Computed single-residue edits to a nanobody against the decarboxylase UlaD

The nanobody studied here covers a mostly helical surface of its target, where oily side chains sit among many charged ones, together with a short stretch of loop. The target is 3-keto-L-gulonate-6-phosphate decarboxylase UlaD from Enterobacterales, shown as a sequence that may be one domain of the protein. All structures and outcomes below were computed by structure prediction; none was measured.

Target sequence: MLQVALDNQTMSDAYATTRLIADEVDIIEVGTILCVGEGVRAVRDLKALYPDKIVLADAKIADAGKILSRMCFEANADWVTVICCADINTAKGALEVAKEFGGDLQLN

Starting nanobody: QVQLQESGGGLVQPGGSLRLSCAASGTTISDTLMGWYRQAPGKERELVASINSGGYTLYAESVEGRFTISRDNVKNTLYLQMNSLKPEDTAMYYCRDAYSNSWGQGTQVTVSS

Both chains are numbered sequentially along these sequences, not by an antibody scheme. The modelled site takes in target helix residues M11, S12, Y15, T18, R19, L20, D23, R41, R44, D45, A48 and L49, and loop residues Y50 and P51. In the starting pose, binder L33 in CDR1 packed on target D45 and L49. From CDR2, N52 hydrogen-bonded to D45, S53 to R41 and Y56 to E38, while L58 lay on Y15 and R19. From CDR3, R96 hydrogen-bonded to the backbone of A48, and Y99 met R44 and D45. Each edit was tried on the best design so far, called the template, and was carried forward only if it was predicted to improve on it.

The first design carried L58Y, in CDR2. The leucine packed on target Y15 and R19. The tyrosine was predicted to be deleterious, and the template stayed as it was. No dependable pose came out of the modelling, so the new contacts are unknown; the larger, more polar ring may not have fitted the space that leucine filled.

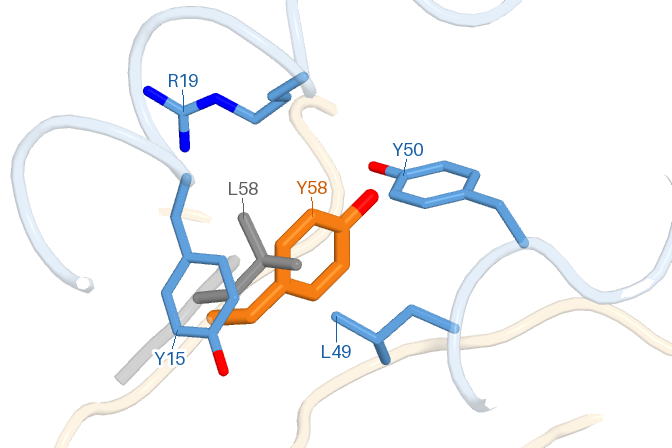
Close-up of L58Y with target residues Y15, R19, L49 and Y50 in blue, the old side chain gray and the new one orange. In every panel, a dashed line is a polar contact in that particular model; the discussion ignores those that don't recur across predictions.

The next design carried Y99R, in CDR3. The tyrosine packed on target R44 and hydrogen-bonded to D45. With arginine the modelled interaction became much weaker, and the edit was dropped. The prediction gave no trustworthy placement of the new side chain. A likely reason is that a second positive charge was brought close to R44, an unfavorable pairing that the nearby D45 did not make up for.

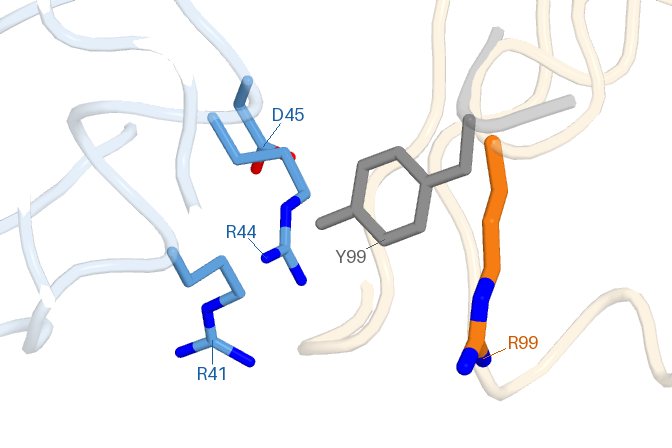
Close-up of Y99R, the variant laid onto the earlier design's pose, with target residues R41, R44 and D45.

N52L altered the middle of CDR2, where the asparagine hydrogen-bonded to target D45. This design scored below the template, which was retained. Its pose was too uncertain to read contacts from. Leucine cannot form a side-chain hydrogen bond, so the loss of the link to D45 probably counted against it.

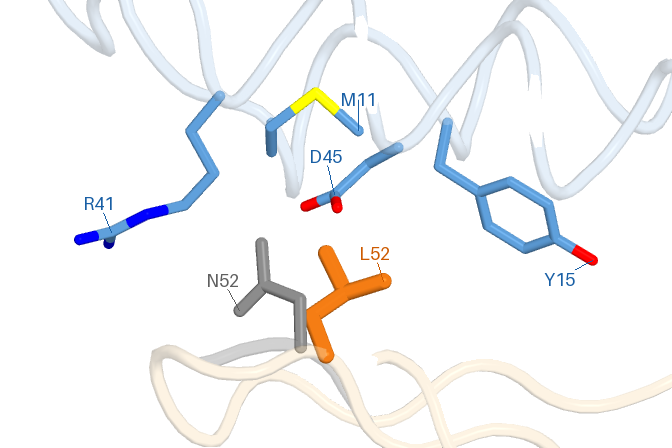
Close-up of N52L with target residues M11, Y15, R41 and D45.

In CDR1, L33F replaced the leucine that packed on target D45 and L49. The edit was predicted to be strongly deleterious and went no further. Where the phenylalanine would sit could not be settled by the model. The ring is bulkier than leucine, and the pocket beside L49 may have had no room for it.

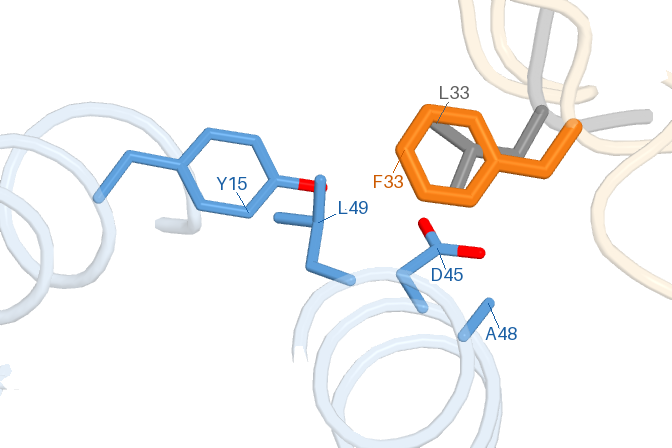
Close-up of L33F with target residues Y15, D45, A48 and L49.

S53L changed a CDR2 serine that hydrogen-bonded to target R41. Predicted binding was greatly diminished, and the template was unchanged. The model offered no reliable view of the leucine. An oily side chain has nothing polar to offer the charged R41, which is a plausible cause.

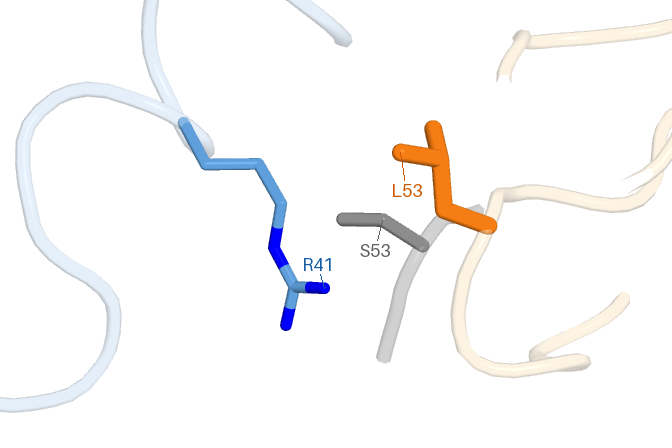
Close-up of S53L with target residue R41.

G54W placed a large aromatic ring at a CDR2 glycine that made only marginal contact with target R41. The modelled interaction got weaker, and glycine was kept. No firm pose was available for the tryptophan. Its sheer bulk, at a position that had carried no side chain, may have disturbed the loop.

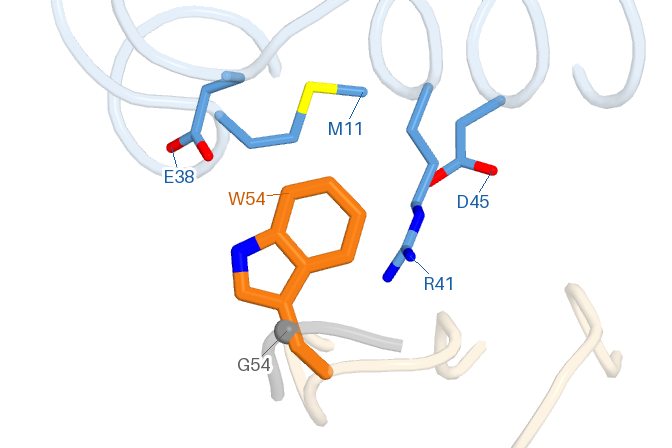
Close-up of G54W with target residues M11, E38, R41 and D45.

L33A returned to the CDR1 leucine that lay against target D45 and L49, this time with a smaller replacement. The design scored far below the template and was set aside. Its binding pose remained unresolved. Alanine offers much less oily surface than leucine, so lost packing is the simplest inference; with L33F also strongly unfavorable, the position appears sensitive to size in both directions.

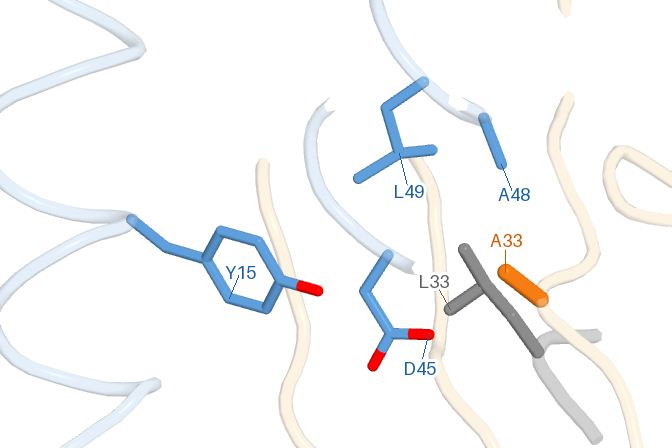
Close-up of L33A with target residues Y15, D45, A48 and L49.

N52K put a positive charge where the asparagine hydrogen-bonded to target D45. It was predicted to be highly deleterious, and N52 remained. Contacts could not be assigned with any confidence. Lysine might have been expected to suit D45, but target R41 is also close by, and repulsion from it may have outweighed that attraction.

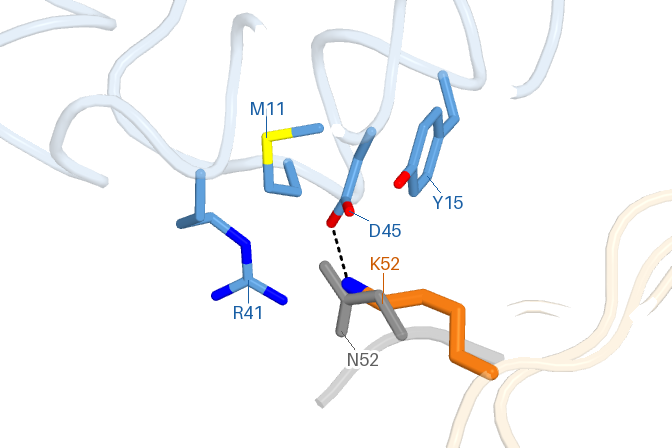
Close-up of N52K with target residues M11, Y15, R41 and D45.

N52W tested a large aromatic side chain at the same asparagine, again at the cost of its hydrogen bond to target D45. The edit was predicted to be neutral, and the template was not replaced. Here a pose was obtained, but a shifted one. W52 packed on target Y15 and L49, binder Y37 hydrogen-bonded to the backbone of L49, and binder R45 formed a salt bridge with the target's own D52. In exchange, L33 lost its packing on D45, S53 its hydrogen bond to R41, and Y56 its packing on M11. New contacts seem to have roughly paid for the lost ones.

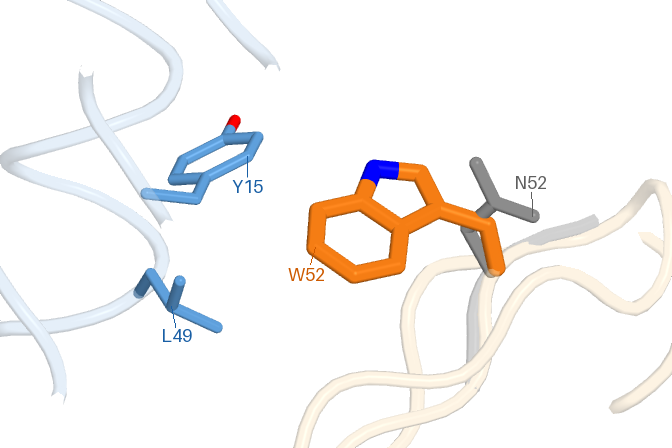
Close-up of N52W, the old binder laid onto the new pose, with target residues Y15 and L49.

S53D gave a negative charge to the CDR2 position whose serine hydrogen-bonded to target R41. Despite that promising neighbor, the design was predicted to bind far more weakly, and S53 stayed. The modelled pose was not dependable. Opposite charges should attract, so the contacts do not explain this result.

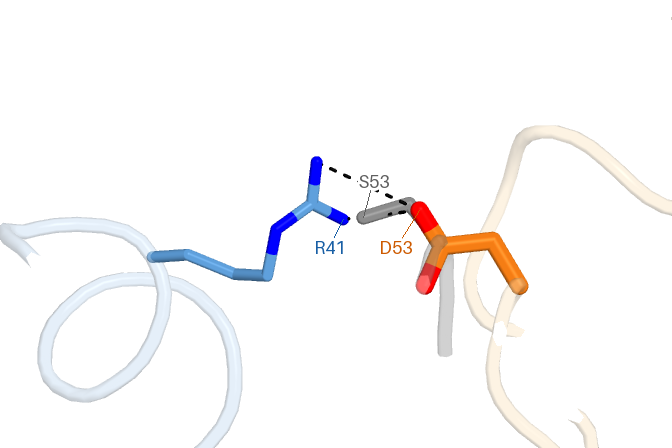
Close-up of S53D with target residue R41.

N52Y again removed the asparagine that hydrogen-bonded to target D45, now in favor of tyrosine. Computed binding fell sharply, and the edit was rejected. The model did not converge on a usable pose. Since tryptophan had been neutral here, aromatic character alone cannot account for the loss, and the reason is unclear.

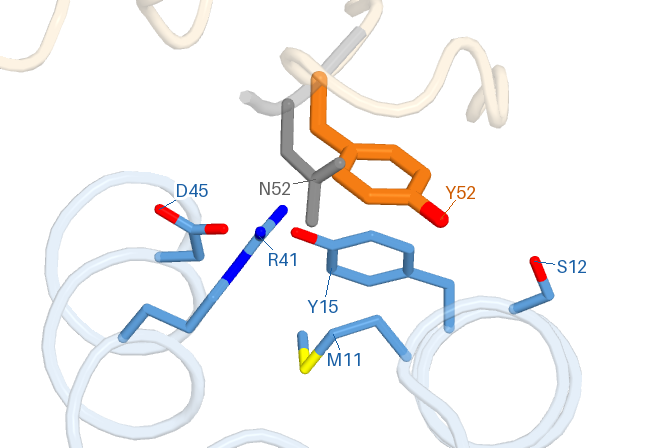
Close-up of N52Y with target residues M11, S12, Y15, R41 and D45.

R96N shortened a CDR3 side chain that hydrogen-bonded to the backbone of target A48. It was predicted to be severely harmful, so arginine was retained. How the variant would sit could not be determined. Asparagine is polar too, but it is much shorter and may not have reached the same partner.

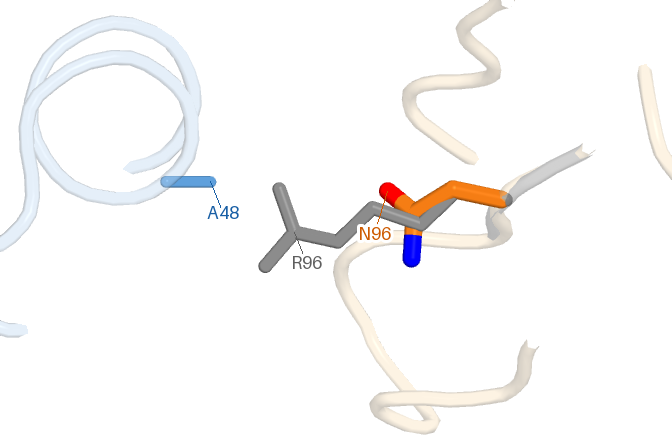
Close-up of R96N, the variant laid onto the earlier design's pose, with target residue A48.

Y56N changed a CDR2 tyrosine that packed on target M11, S12 and E38 and hydrogen-bonded to E38. The edit was predicted to be beneficial, and it was carried forward into a new template. N56 still packed on M11 and now hydrogen-bonded to S12, while the contacts with E38 were gone. A smaller polar side chain appears to suit this spot, perhaps because it meets S12 without the bulk of the ring.

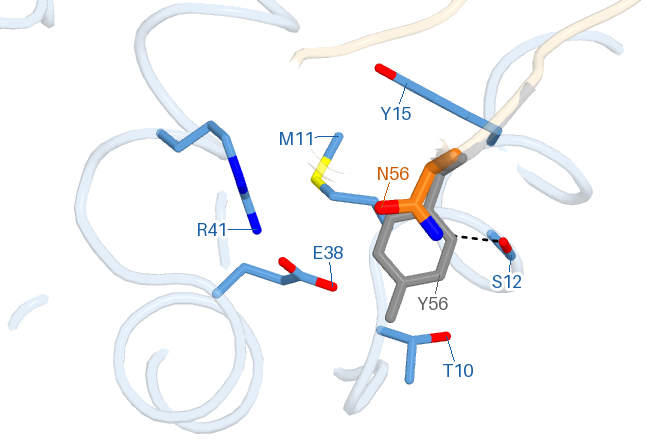
Close-up of Y56N with target residues T10, M11, S12, Y15, E38 and R41.

N52D, built on the Y56N template, replaced the asparagine that hydrogen-bonded to target D45. The modelled interaction became much stronger, and this design became the template. D52 formed a salt bridge with target R41, though it also lay near the like-charged D45. Around it, Y37 now hydrogen-bonded to the backbone of L49 and L47 packed on Y50, while binder E46 came near the like-charged D23. S53 gave up its hydrogen bond to R41, and N56 its contacts with M11 and S12. The new charge pairing with R41 is the likeliest source of the gain.

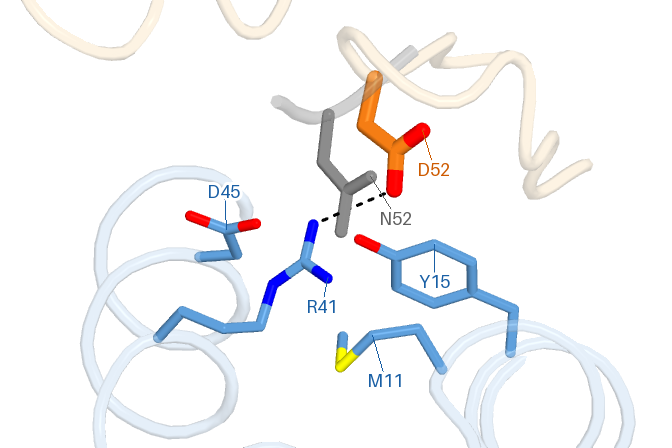
Close-up of N52D with target residues M11, Y15, R41 and D45.

D52E kept the negative charge on a longer side chain, at the position where the aspartate bridged to target R41 close to D45. This design scored below the template, and aspartate was kept. E52 preserved both the salt bridge and the nearness to D45, and it added packing on Y15; N56 also packed on S12. Nothing in these contacts explains the drop, though the extra length may fit less well.

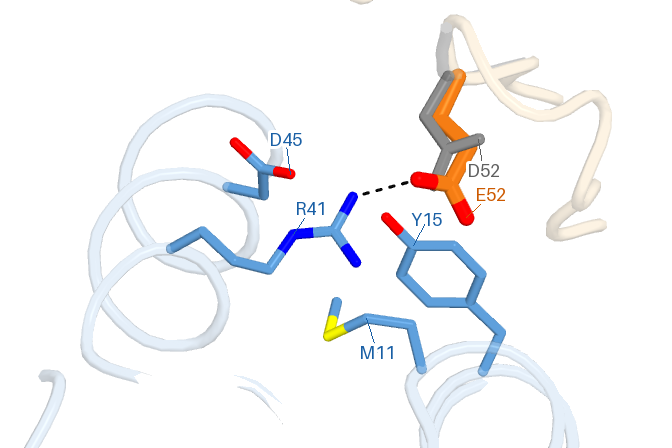
Close-up of D52E with target residues M11, Y15, R41 and D45.

R96V removed the CDR3 arginine that hydrogen-bonded to the backbone of target A48. It was predicted to diminish binding greatly, and the template stood. V96 held no steady contact with the target. Elsewhere D52 hydrogen-bonded to Y15, N56 packed on S12 and E61 on L20, while L58 lost its packing on T18. Valine cannot supply the missing hydrogen bond, which fits the outcome and agrees with R96N.

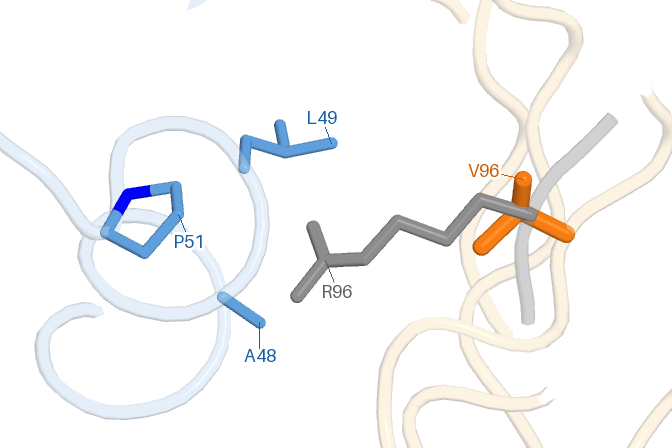
Close-up of R96V with target residues A48, L49 and P51.

S50T made a small change at the start of CDR2, where the serine packed on target L49. Small as it was, the edit was predicted to be strongly deleterious and was not adopted. T50 still packed on L49, but Y37 lost its hydrogen bond to the L49 backbone and L47 its packing on that residue, and E46 moved away from D23. D52 gained contacts with Y15, and S53 regained its hydrogen bond to R41. The extra methyl group may have been enough to unsettle the close packing around L49.

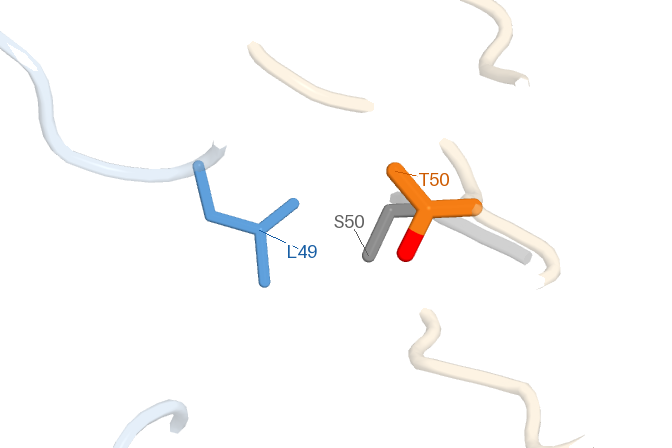
Close-up of S50T with target residue L49.

D52T took away the negative charge that bridged to target R41. Modelled binding was far weaker, and D52 was retained. T52 made no lasting contact with the target. L33 lost its packing on D45, S50 on L49 and N56 on Y15, although E61 packed on L20, E64 formed a salt bridge with R19 and R96 packed on P51. Loss of the charge pairing with R41 is the probable cause.

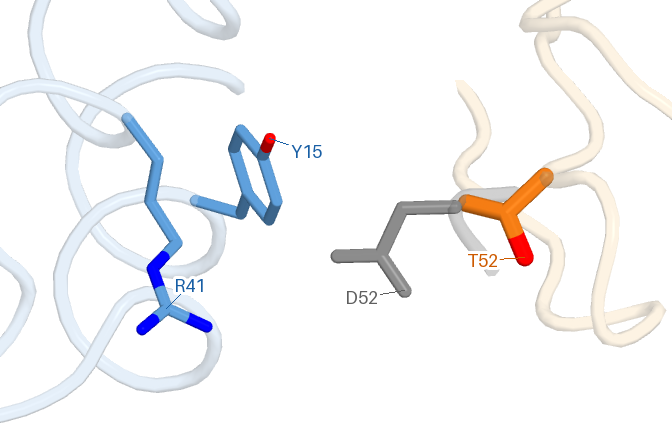
Close-up of D52T with target residues Y15 and R41.

L58E put a charged side chain at the CDR2 leucine, which in this template packed on target Y15, T18, R19 and Y50. The design scored far below the template and was discarded. E58 did form a salt bridge with R19 and still packed on Y15 and R19, but its contacts with T18 and Y50 were lost, as were the Y37 hydrogen bond to L49 and the L47 packing on Y50. Placing a charge in a largely oily contact probably cost more than the salt bridge returned.

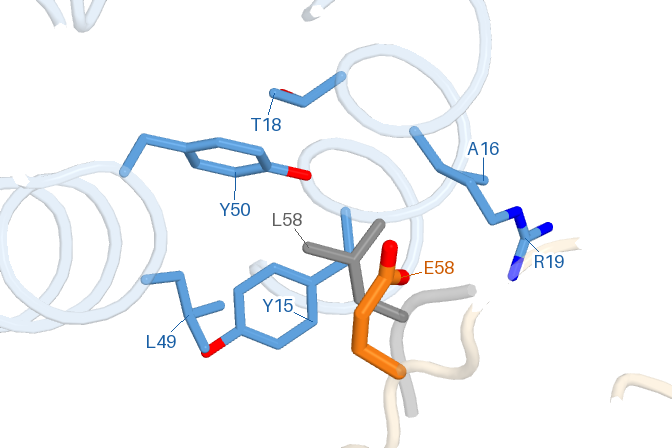
Close-up of L58E with target residues Y15, A16, T18, R19, L49 and Y50.

The best design overall is therefore the starting nanobody with Y56N + N52D, predicted to bind far more strongly than the start, with a confidently modelled interface.

Best design: QVQLQESGGGLVQPGGSLRLSCAASGTTISDTLMGWYRQAPGKERELVASIDSGGNTLYAESVEGRFTISRDNVKNTLYLQMNSLKPEDTAMYYCRDAYSNSWGQGTQVTVSS

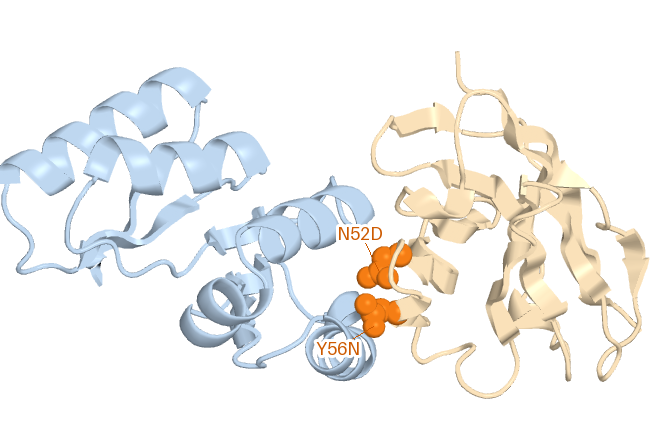
The whole final complex, with the target pale blue, the binder pale orange, and the side chains that differ from the start shown as orange spheres.

Taken together, the predictions favor a binder that sets a short negative side chain against target R41 and surrounds it with well-fitted oily contacts. Position 52 carries the clearest preference: aspartate was best, glutamate fell short of it even with the same salt bridge, and threonine did much worse. In the starting context, leucine, lysine and tyrosine were unfavorable there and tryptophan was neutral. The charge is not transferable to the next residue, since aspartate at 53 was strongly unfavorable. Serine is the better choice at 53, yet its hydrogen bond to R41 seems dispensable, being absent from the best design and present in two that failed badly.

Leucine is favored at 33, against D45 and L49, where both a larger and a smaller oily side chain were predicted to be costly. Leucine is also favored at 58, against Y15, T18, R19 and Y50, where neither tyrosine nor glutamate served. Position 50 wants a small serine beside L49. Position 96 wants a long side chain able to hydrogen-bond to the backbone of A48, as arginine does. At 99, tyrosine is preferred to arginine beside R44 and D45, and at 56 asparagine is preferred to tyrosine, though its contacts changed once D52 was present. What to avoid is added bulk at 50 and 54, positive charge at 52 and 99, and the loss of the arginine at 96. Binder residues Y37, L47, E61 and E64 also touch the target in the final model, but they were never varied, so their importance remains open.